User: The target is a Trm112 family protein from Rhodanobacteraceae.

Target sequence: MDQRLLSLLRCPASQAPLRPLRRDELDALNRTIAAGTATLADGQPWRTPLQAALITEDRARVYRIEDGIPVMLADQAIPTIGLDGPGDA

Starting nanobody, numbered sequentially: QVQLQESGGGLVQAGGSLRLSCAASGRTSSDLTMGWFRQAPGKEREFVTAINGIFGKTNYADSVKGRFTISRDNAKNTAYLQMNSLKPEDTAVYYCAGSANLNALREEEFDYWGQGTQVTVSS

In silico complex, binder last:
Amino acid sequence: MDQRLLSLLRCPASQAPLRPLRRDELDALNRTIAAGTATLADGQPWRTPLQAALITEDRARVYRIEDGIPVMLADQAIPTIGLDGPGDA
Amino acid sequence: QVQLQESGGGLVQAGGSLRLSCAASGRTSSDLTMGWFRQAPGKEREFVTAINGIFGKTNYADSVKGRFTISRDNAKNTAYLQMNSLKPEDTAVYYCAGSANLNALREEEFDYWGQGTQVTVSS
Repeated sequence: MDQRLLSLLRCPASQAPLRPLRRDELDALNRTIAAGTATLADGQPWRTPLQAALITEDRARVYRIEDGIPVMLADQAIPTIGLDGPGDA
Repeated sequence: QVQLQESGGGLVQAGGSLRLSCAASGRTSSDLTMGWFRQAPGKEREFVTAINGIFGKTNYADSVKGRFTISRDNAKNTAYLQMNSLKPEDTAVYYCAGSANLNALREEEFDYWGQGTQVTVSS
């Protein structure tokens, strides 16, 4: 991804800046995806291993990159911890 | 298979501080979400805080925000709960919990539990 384009991206939910996941972070996330324990913000499970992803600088949300294109939609993020508490939308 | 052991509980005066530890053994805890729950006498067990094992993101119950801090030391497979400005309402058995779910927060999402450690805050 173009570094200048990356620097312009902002989290659609929080406006936080984004950075690429490091290799160790991506590998760990992919273990969670393989175990079936990763969930999108809209509640849908995500089960496809990732080749690349972006994370907010505050580490709250991960955004997938599909075919070189970031999926910059708040409900398609992978939250790194519960955002609104148990059972809340 | 993960086993969790809490330590650091005890009796403390209101306004005081305690630090709880939760040592994990068995499967590595580096990927687990680690959390703390508490149960006061006659009440249901309630969420206190959690920390994501991969990204280190934290979440706190409103009743403890600004007073409690969760952290972890991956080299020791240990999560910590620093409790400051303690109140009599914080008196409870504190349980360490662990989950393989990336963003676990609800009690039913935690698969591994310690035996609990008593915290008593006197006025």

Reply: All structures and binding effects discussed here are predicted by computer, not measured in a laboratory.

User: What happens with F to I at position 55 and K to D at position 57, in the binder's CDR2?

Reply: F55 rests against target L21, E25, I55, V62 and T80, while K57 touches target A60 and I81 and hydrogen-bonds to the D58 backbone. The mutant is predicted to impair binding severely, and no reliable complex emerges. Isoleucine may underfill the ring's site, and aspartate may repel target D58.

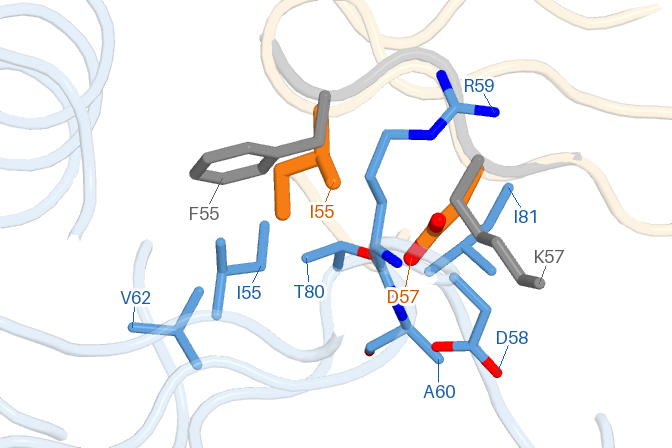
F to I at position 55 and K to D at position 57, overlaid on the earlier pose near target I55, D58 and V62, with old side chains gray, new ones orange and target residues blue. Each close-up shows one of several predicted models, with close polar atoms joined by dashes; the text goes by what most predictions agree on, which may be fewer bonds.

User: And A to I at position 50 with I to A at position 54?

Reply: A50 grazes target I81, and I54 leans on helix residue A28 of the target. This is a poorer predicted binder, with an uncertain placement. Lost nonpolar contact at 54 or crowding at 50 could be responsible.

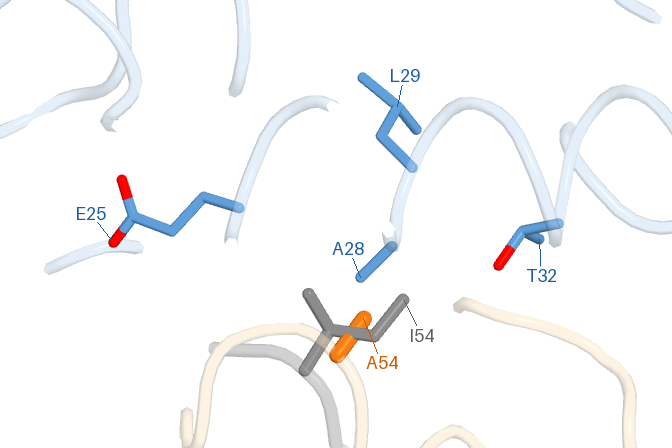
I to A at position 54, beside target A28 and L29.

User: In CDR3, what about N to Y at position 101 and A to F at position 104?

Reply: N101 lies against target T37, and A104 brushes target I81. The pair is expected to help and becomes the incumbent. Y101 keeps the T37 contact, and F104 reaches target T39, A41 and P79. Binder N103 trades a hydrogen bond with target G82 for one with the T39 backbone. Broader coverage of these loops probably contributes, though neither substitution is isolated.

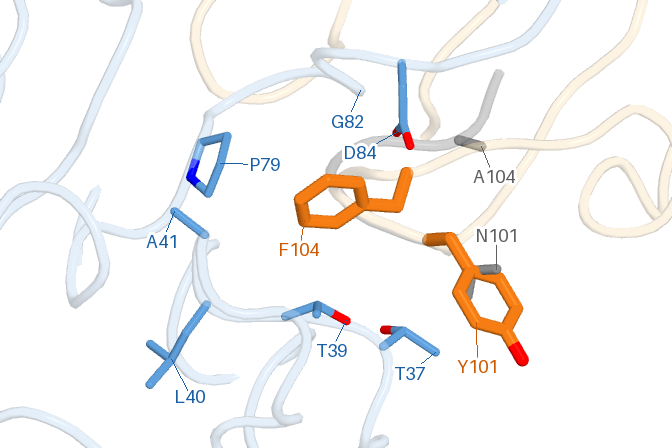
N to Y at position 101 and A to F at position 104, near target T37, T39 and P79, with the old binder overlaid on the new pose.

User: How does I to L at position 54 fare with L to A at position 105?

Reply: I54 contacts target A28, and L105 contacts target P86. The mutant comes out far behind in the prediction, without a dependable pose. Leucine's different branching may fit the helix poorly, but trimming 105 could also matter.

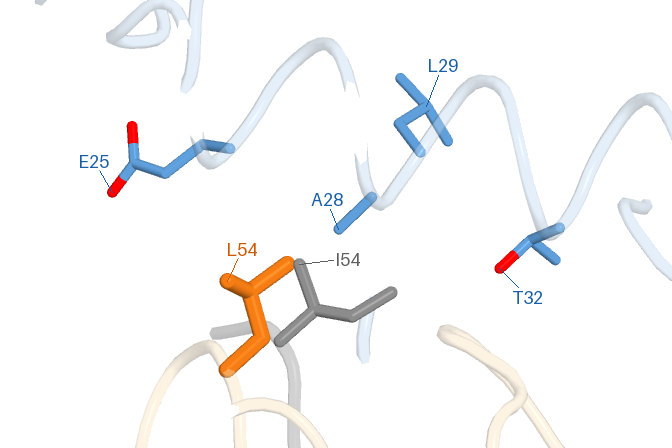
I to L at position 54, near target E25 and A28.

User: Suppose we take N to M at position 52 and A to T at position 100?

Reply: N52 hydrogen-bonds to the target's T80 backbone, and the backbone of A100 bonds to target T37. These substitutions are expected to hurt badly, leaving no credible complex. Methionine cannot replace the amide's hydrogen bond, which is one plausible cause.

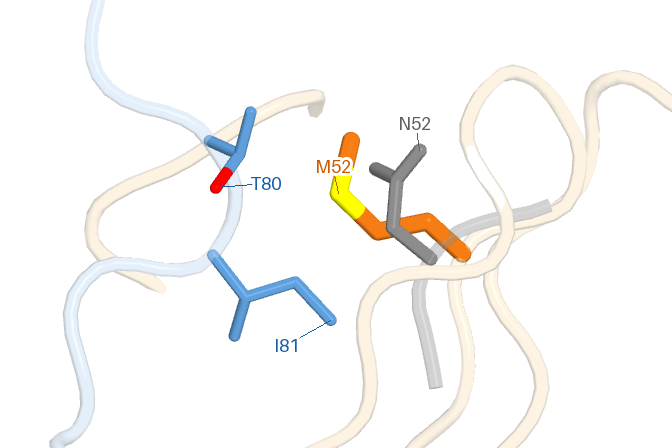
N to M at position 52, next to target T80 and I81.

User: What if I to L at position 54 comes with F to I at position 110?

Reply: I54 sits on target A28, while F110 only skims target P86. By the score this mutant is far inferior, and its pose is unresolved. Both mutants with L54 fare badly, casting suspicion on leucine without isolating it.

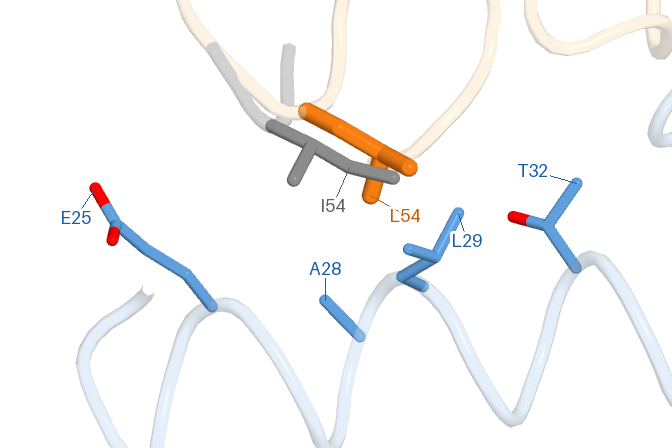
I to L at position 54, facing target A28, L29 and T32.

User: How about D to N at position 31, in CDR1, with K to S at position 57?

Reply: D31 forms a salt bridge with target R31, and K57 meets target D58, A60 and I81. The result is a better predicted binder and the new incumbent. N31 gives up the salt bridge, but S57 hydrogen-bonds to both backbone and side chain of target T80 while still touching I81. A short hydroxyl seems well matched to this loop, and the salt bridge looks dispensable.

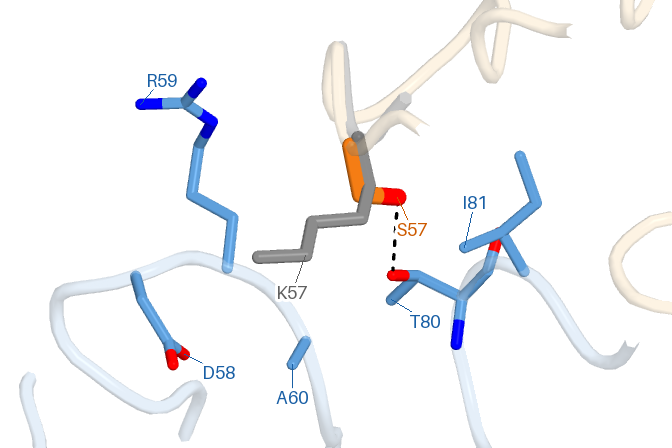
K to S at position 57, near target D58, T80 and I81.

User: What of A to V at position 50, F to E at position 55 and A to L at position 100?

Reply: A50 is at the edge of target I81, F55 fills the patch around target L21, I55 and V62, and A100 bonds to target T37. Predicted binding is greatly impaired, with no trustworthy pose. A charge in that largely nonpolar patch, close to target E25, is a likely cost.

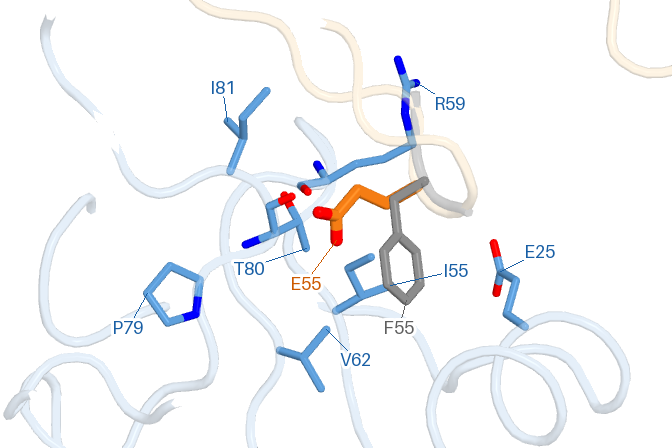
F to E at position 55, overlaid on the earlier pose near target E25, I55 and V62.

User: And F to L at position 55 with L to V at position 102?

Reply: F55 occupies that same patch, while L102 touches target A38 and pairs backbones with target T37. The mutant falls far behind in the prediction and has no settled placement. Both side chains stay nonpolar, so size and shape probably matter at one or both sites.

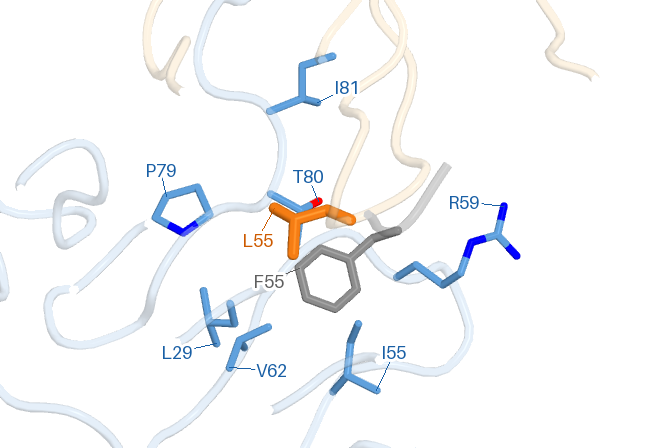
F to L at position 55, overlaid on the earlier pose among target L29, I55 and V62.

User: What does S to E at position 57 do alongside L to Y at position 105?

Reply: S57 hydrogen-bonds to target T80, and both old residues touch target I81. This is a much poorer predicted binder, lacking a reliable pose. Glutamate may be too long for serine's bonds, and it again puts an acid near target D58, though tyrosine may share the blame.

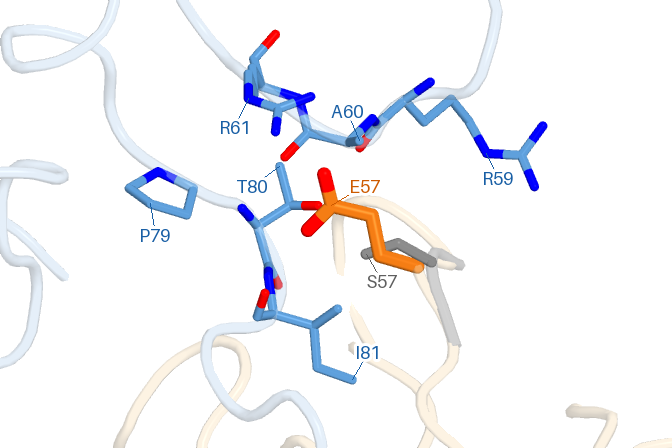
S to E at position 57, overlaid on the earlier pose near target R59, T80 and I81.

User: What about I to Y at position 51 and N to W at position 103?

Reply: I51 hardly reaches target I81. N103 nestles against target P79 and I81 and hydrogen-bonds to the backbones of target T39, P79 and G82. The pair is expected to hurt greatly, and the complex is left undefined. Tryptophan probably cannot fit where a small amide bridges two loops.

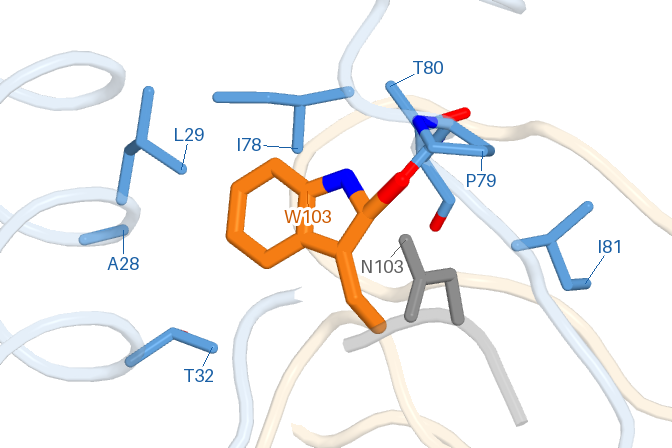
N to W at position 103, near target P79, T80 and I81.

User: How do T to S at position 58 and L to V at position 102 compare with the incumbent?

Reply: T58 grazes target I81, and L102 meets target T37 and A38. They are far inferior by the score. The binder shifts, V102 only brushes target G82, and hydrogen bonds to target T37, T39 and T80 disappear. Since S58 keeps its marginal contact, the shorter, beta-branched valine is the likelier cause.

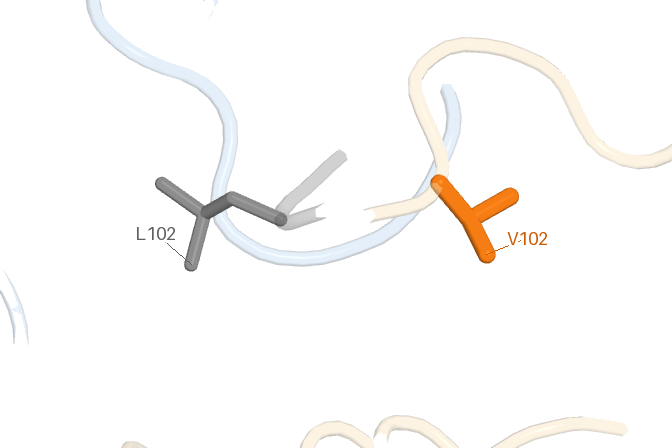
L to V at position 102, with the old binder overlaid on the new pose.

User: Consider Y to I at position 101, N to Q at position 103 and L to F at position 105.

Reply: Y101 covers target T37, N103 bridges the target's loops, and L105 touches target I81. The combination is predicted to impair binding. F105 retains I81, but I101 scarcely reaches T37, and Q103 rests on target P79 without asparagine's hydrogen bonds. One extra methylene may put the amide out of register.

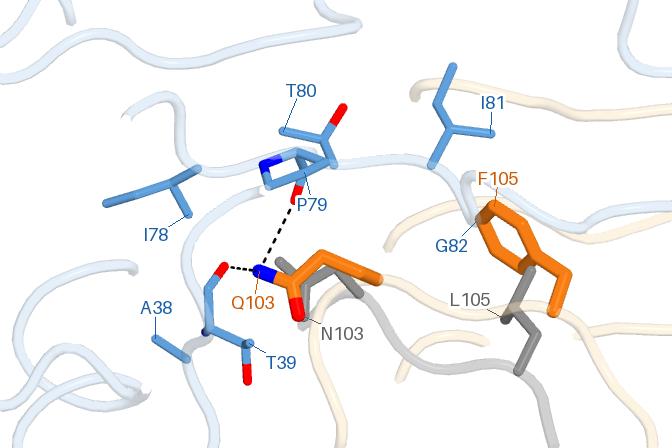
N to Q at position 103 and L to F at position 105, near target T39, P79 and I81.

User: What about N to Y at position 59 with L to F at position 102?

Reply: N59 lies on target I81, and L102 on target A38, with its backbone bonded to target T37. The mutant comes out behind in the prediction. Yet Y59 adds target P86, and F102 keeps its contacts while adding target L29, T32, I78 and T80. The contacts do not explain this result.

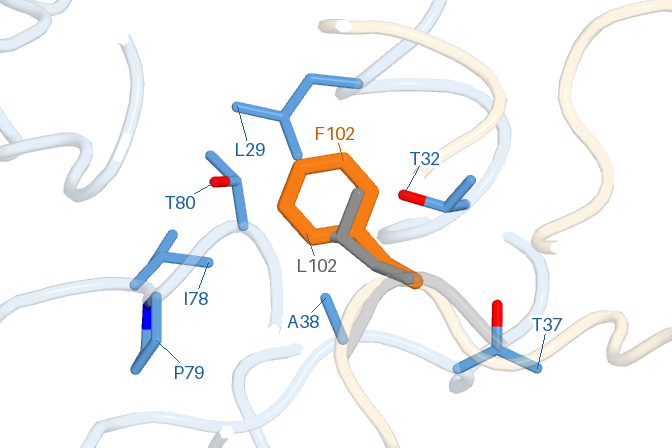
L to F at position 102, among target L29, T32 and I78.

User: And N to T at position 59, F to P at position 104 and L to S at position 105?

Reply: N59 and L105 touch target I81, and F104 touches target T39. This mutant is superior by the score and takes over as incumbent. T59 contacts target I81 and L83 and hydrogen-bonds to the L83 backbone, as does P104's carbonyl, while S105 barely meets L83. Binder L102 also gains target L29 and T32. Engaging L83 and stiffening CDR3 with proline may both contribute.

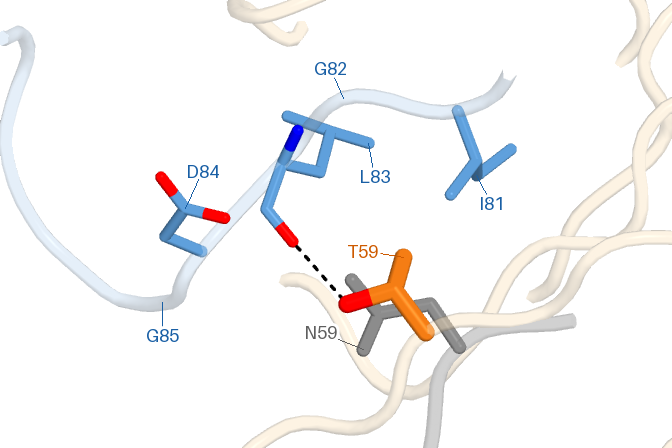
N to T at position 59, beside target I81 and L83.

User: What happens with T to Y at position 33 and Y to G at position 101?

Reply: T33 just reaches target I81, and Y101 covers target T37. Binding is predicted to suffer heavily, with no convincing pose. Glycine removes the ring and may loosen CDR3, while tyrosine at 33 could crowd the interface.

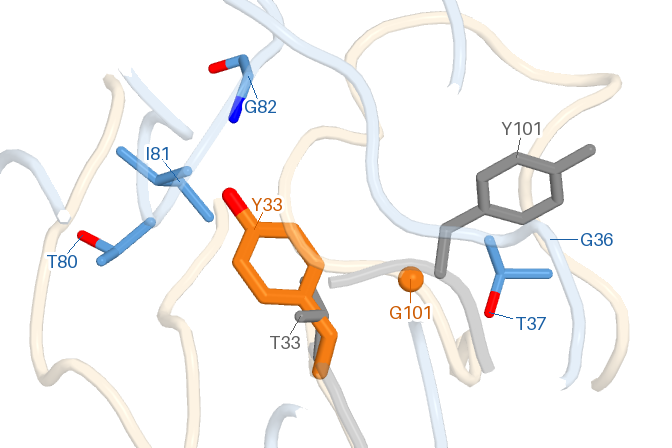
T to Y at position 33 and Y to G at position 101, overlaid on the earlier pose near target T37 and I81.

User: How about A to N at position 100, Y to N at position 101 and P to A at position 104?

Reply: A100 and Y101 engage target T37, and P104 pairs with the target's L83 backbone. The mutant lands far behind in the prediction. N100 keeps the backbone bond, but N101 only skims T37, A104 has no lasting contact, and binder L102 loses target L29 and T32. The ring and proline may together hold CDR3 in place.

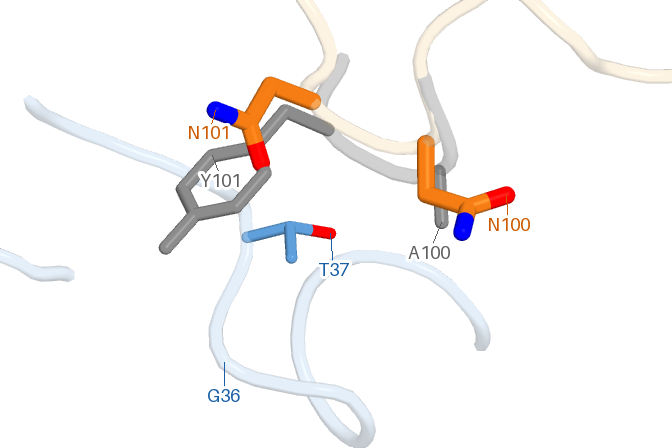
A to N at position 100 and Y to N at position 101, near target G36 and T37.

User: And G to A at position 56 with A to L at position 100?

Reply: G56 has no persistent target contact, and A100 bonds to target T37 through its backbone. Predicted binding is about the same, so the incumbent stays. A56 brushes target R59, and L100 preserves the bond, which needs no particular side chain. This suggests that L100 is not the main problem in the mutant carrying V50 and E55.

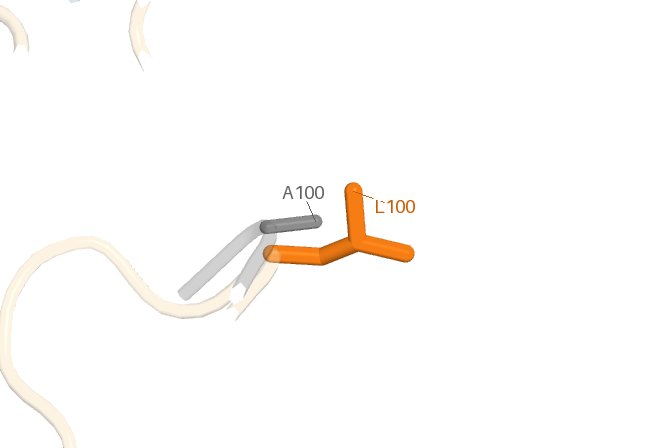
A to L at position 100 in the binder.

User: What about L to H at position 102 and P to L at position 104?

Reply: L102 fits against target L29, T32, A38 and T80 and bonds to target T37, while P104 bonds to target L83. The pair is expected to hurt severely. The pose moves, H102 merely grazes target G82, and L104 touches L83 without the hydrogen bond. Polar histidine may suit leucine's site poorly, and losing proline may relax the loop.

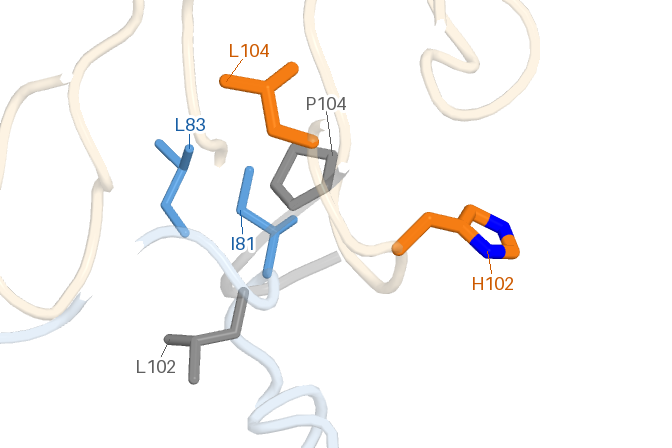
L to H at position 102 and P to L at position 104, near target I81 and L83, with the old binder overlaid on the new pose.

User: Which design is best overall?

Reply: It is the incumbent carrying N31, S57, T59, Y101, P104 and S105, a far better predicted binder than the start, with a confidently modelled interface.

Final sequence: QVQLQESGGGLVQAGGSLRLSCAASGRTSSNLTMGWFRQAPGKEREFVTAINGIFGSTTYADSVKGRFTISRDNAKNTAYLQMNSLKPEDTAVYYCAGSAYLNPSREEEFDYWGQGTQVTVSS

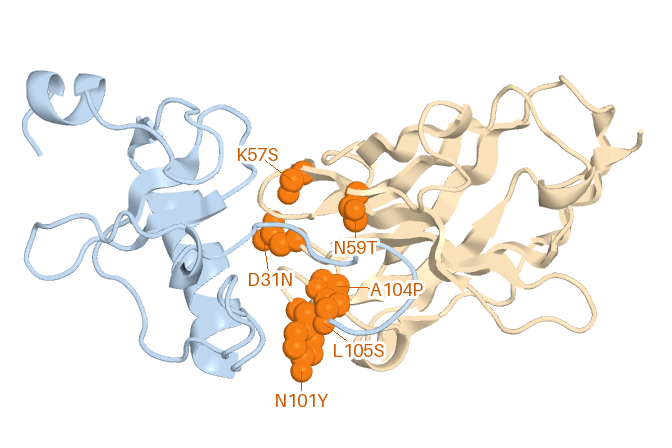
The whole final complex, with the target pale blue, the binder pale orange and side chains that differ from the start as orange spheres.

User: What does this target want from a binder?

Reply: The predictions favor nonpolar anchors surrounded by short polar side chains that bond to the target's loop backbones. In CDR2, they favor aromatic F55 against target L21, E25, I55 and T80, isoleucine at 54 against target A28, and N52, S57 and T59 along target T80 to L83. In CDR3, they favor Y101 on target T37, L102 against target L29, T32 and A38, N103 bridging target T39 and P79, and P104 at target L83, which binder F47 and F110 also touch. Positions 56 and 100 appear to allow some variation.

They disfavor acids at 55 or 57, aliphatic replacements for F55, longer side chains at 52 or 103, and valine, histidine or phenylalanine at 102. Because every mutant combines substitutions, these preferences are inferences, and extra contacts alone do not guarantee a better predicted binder.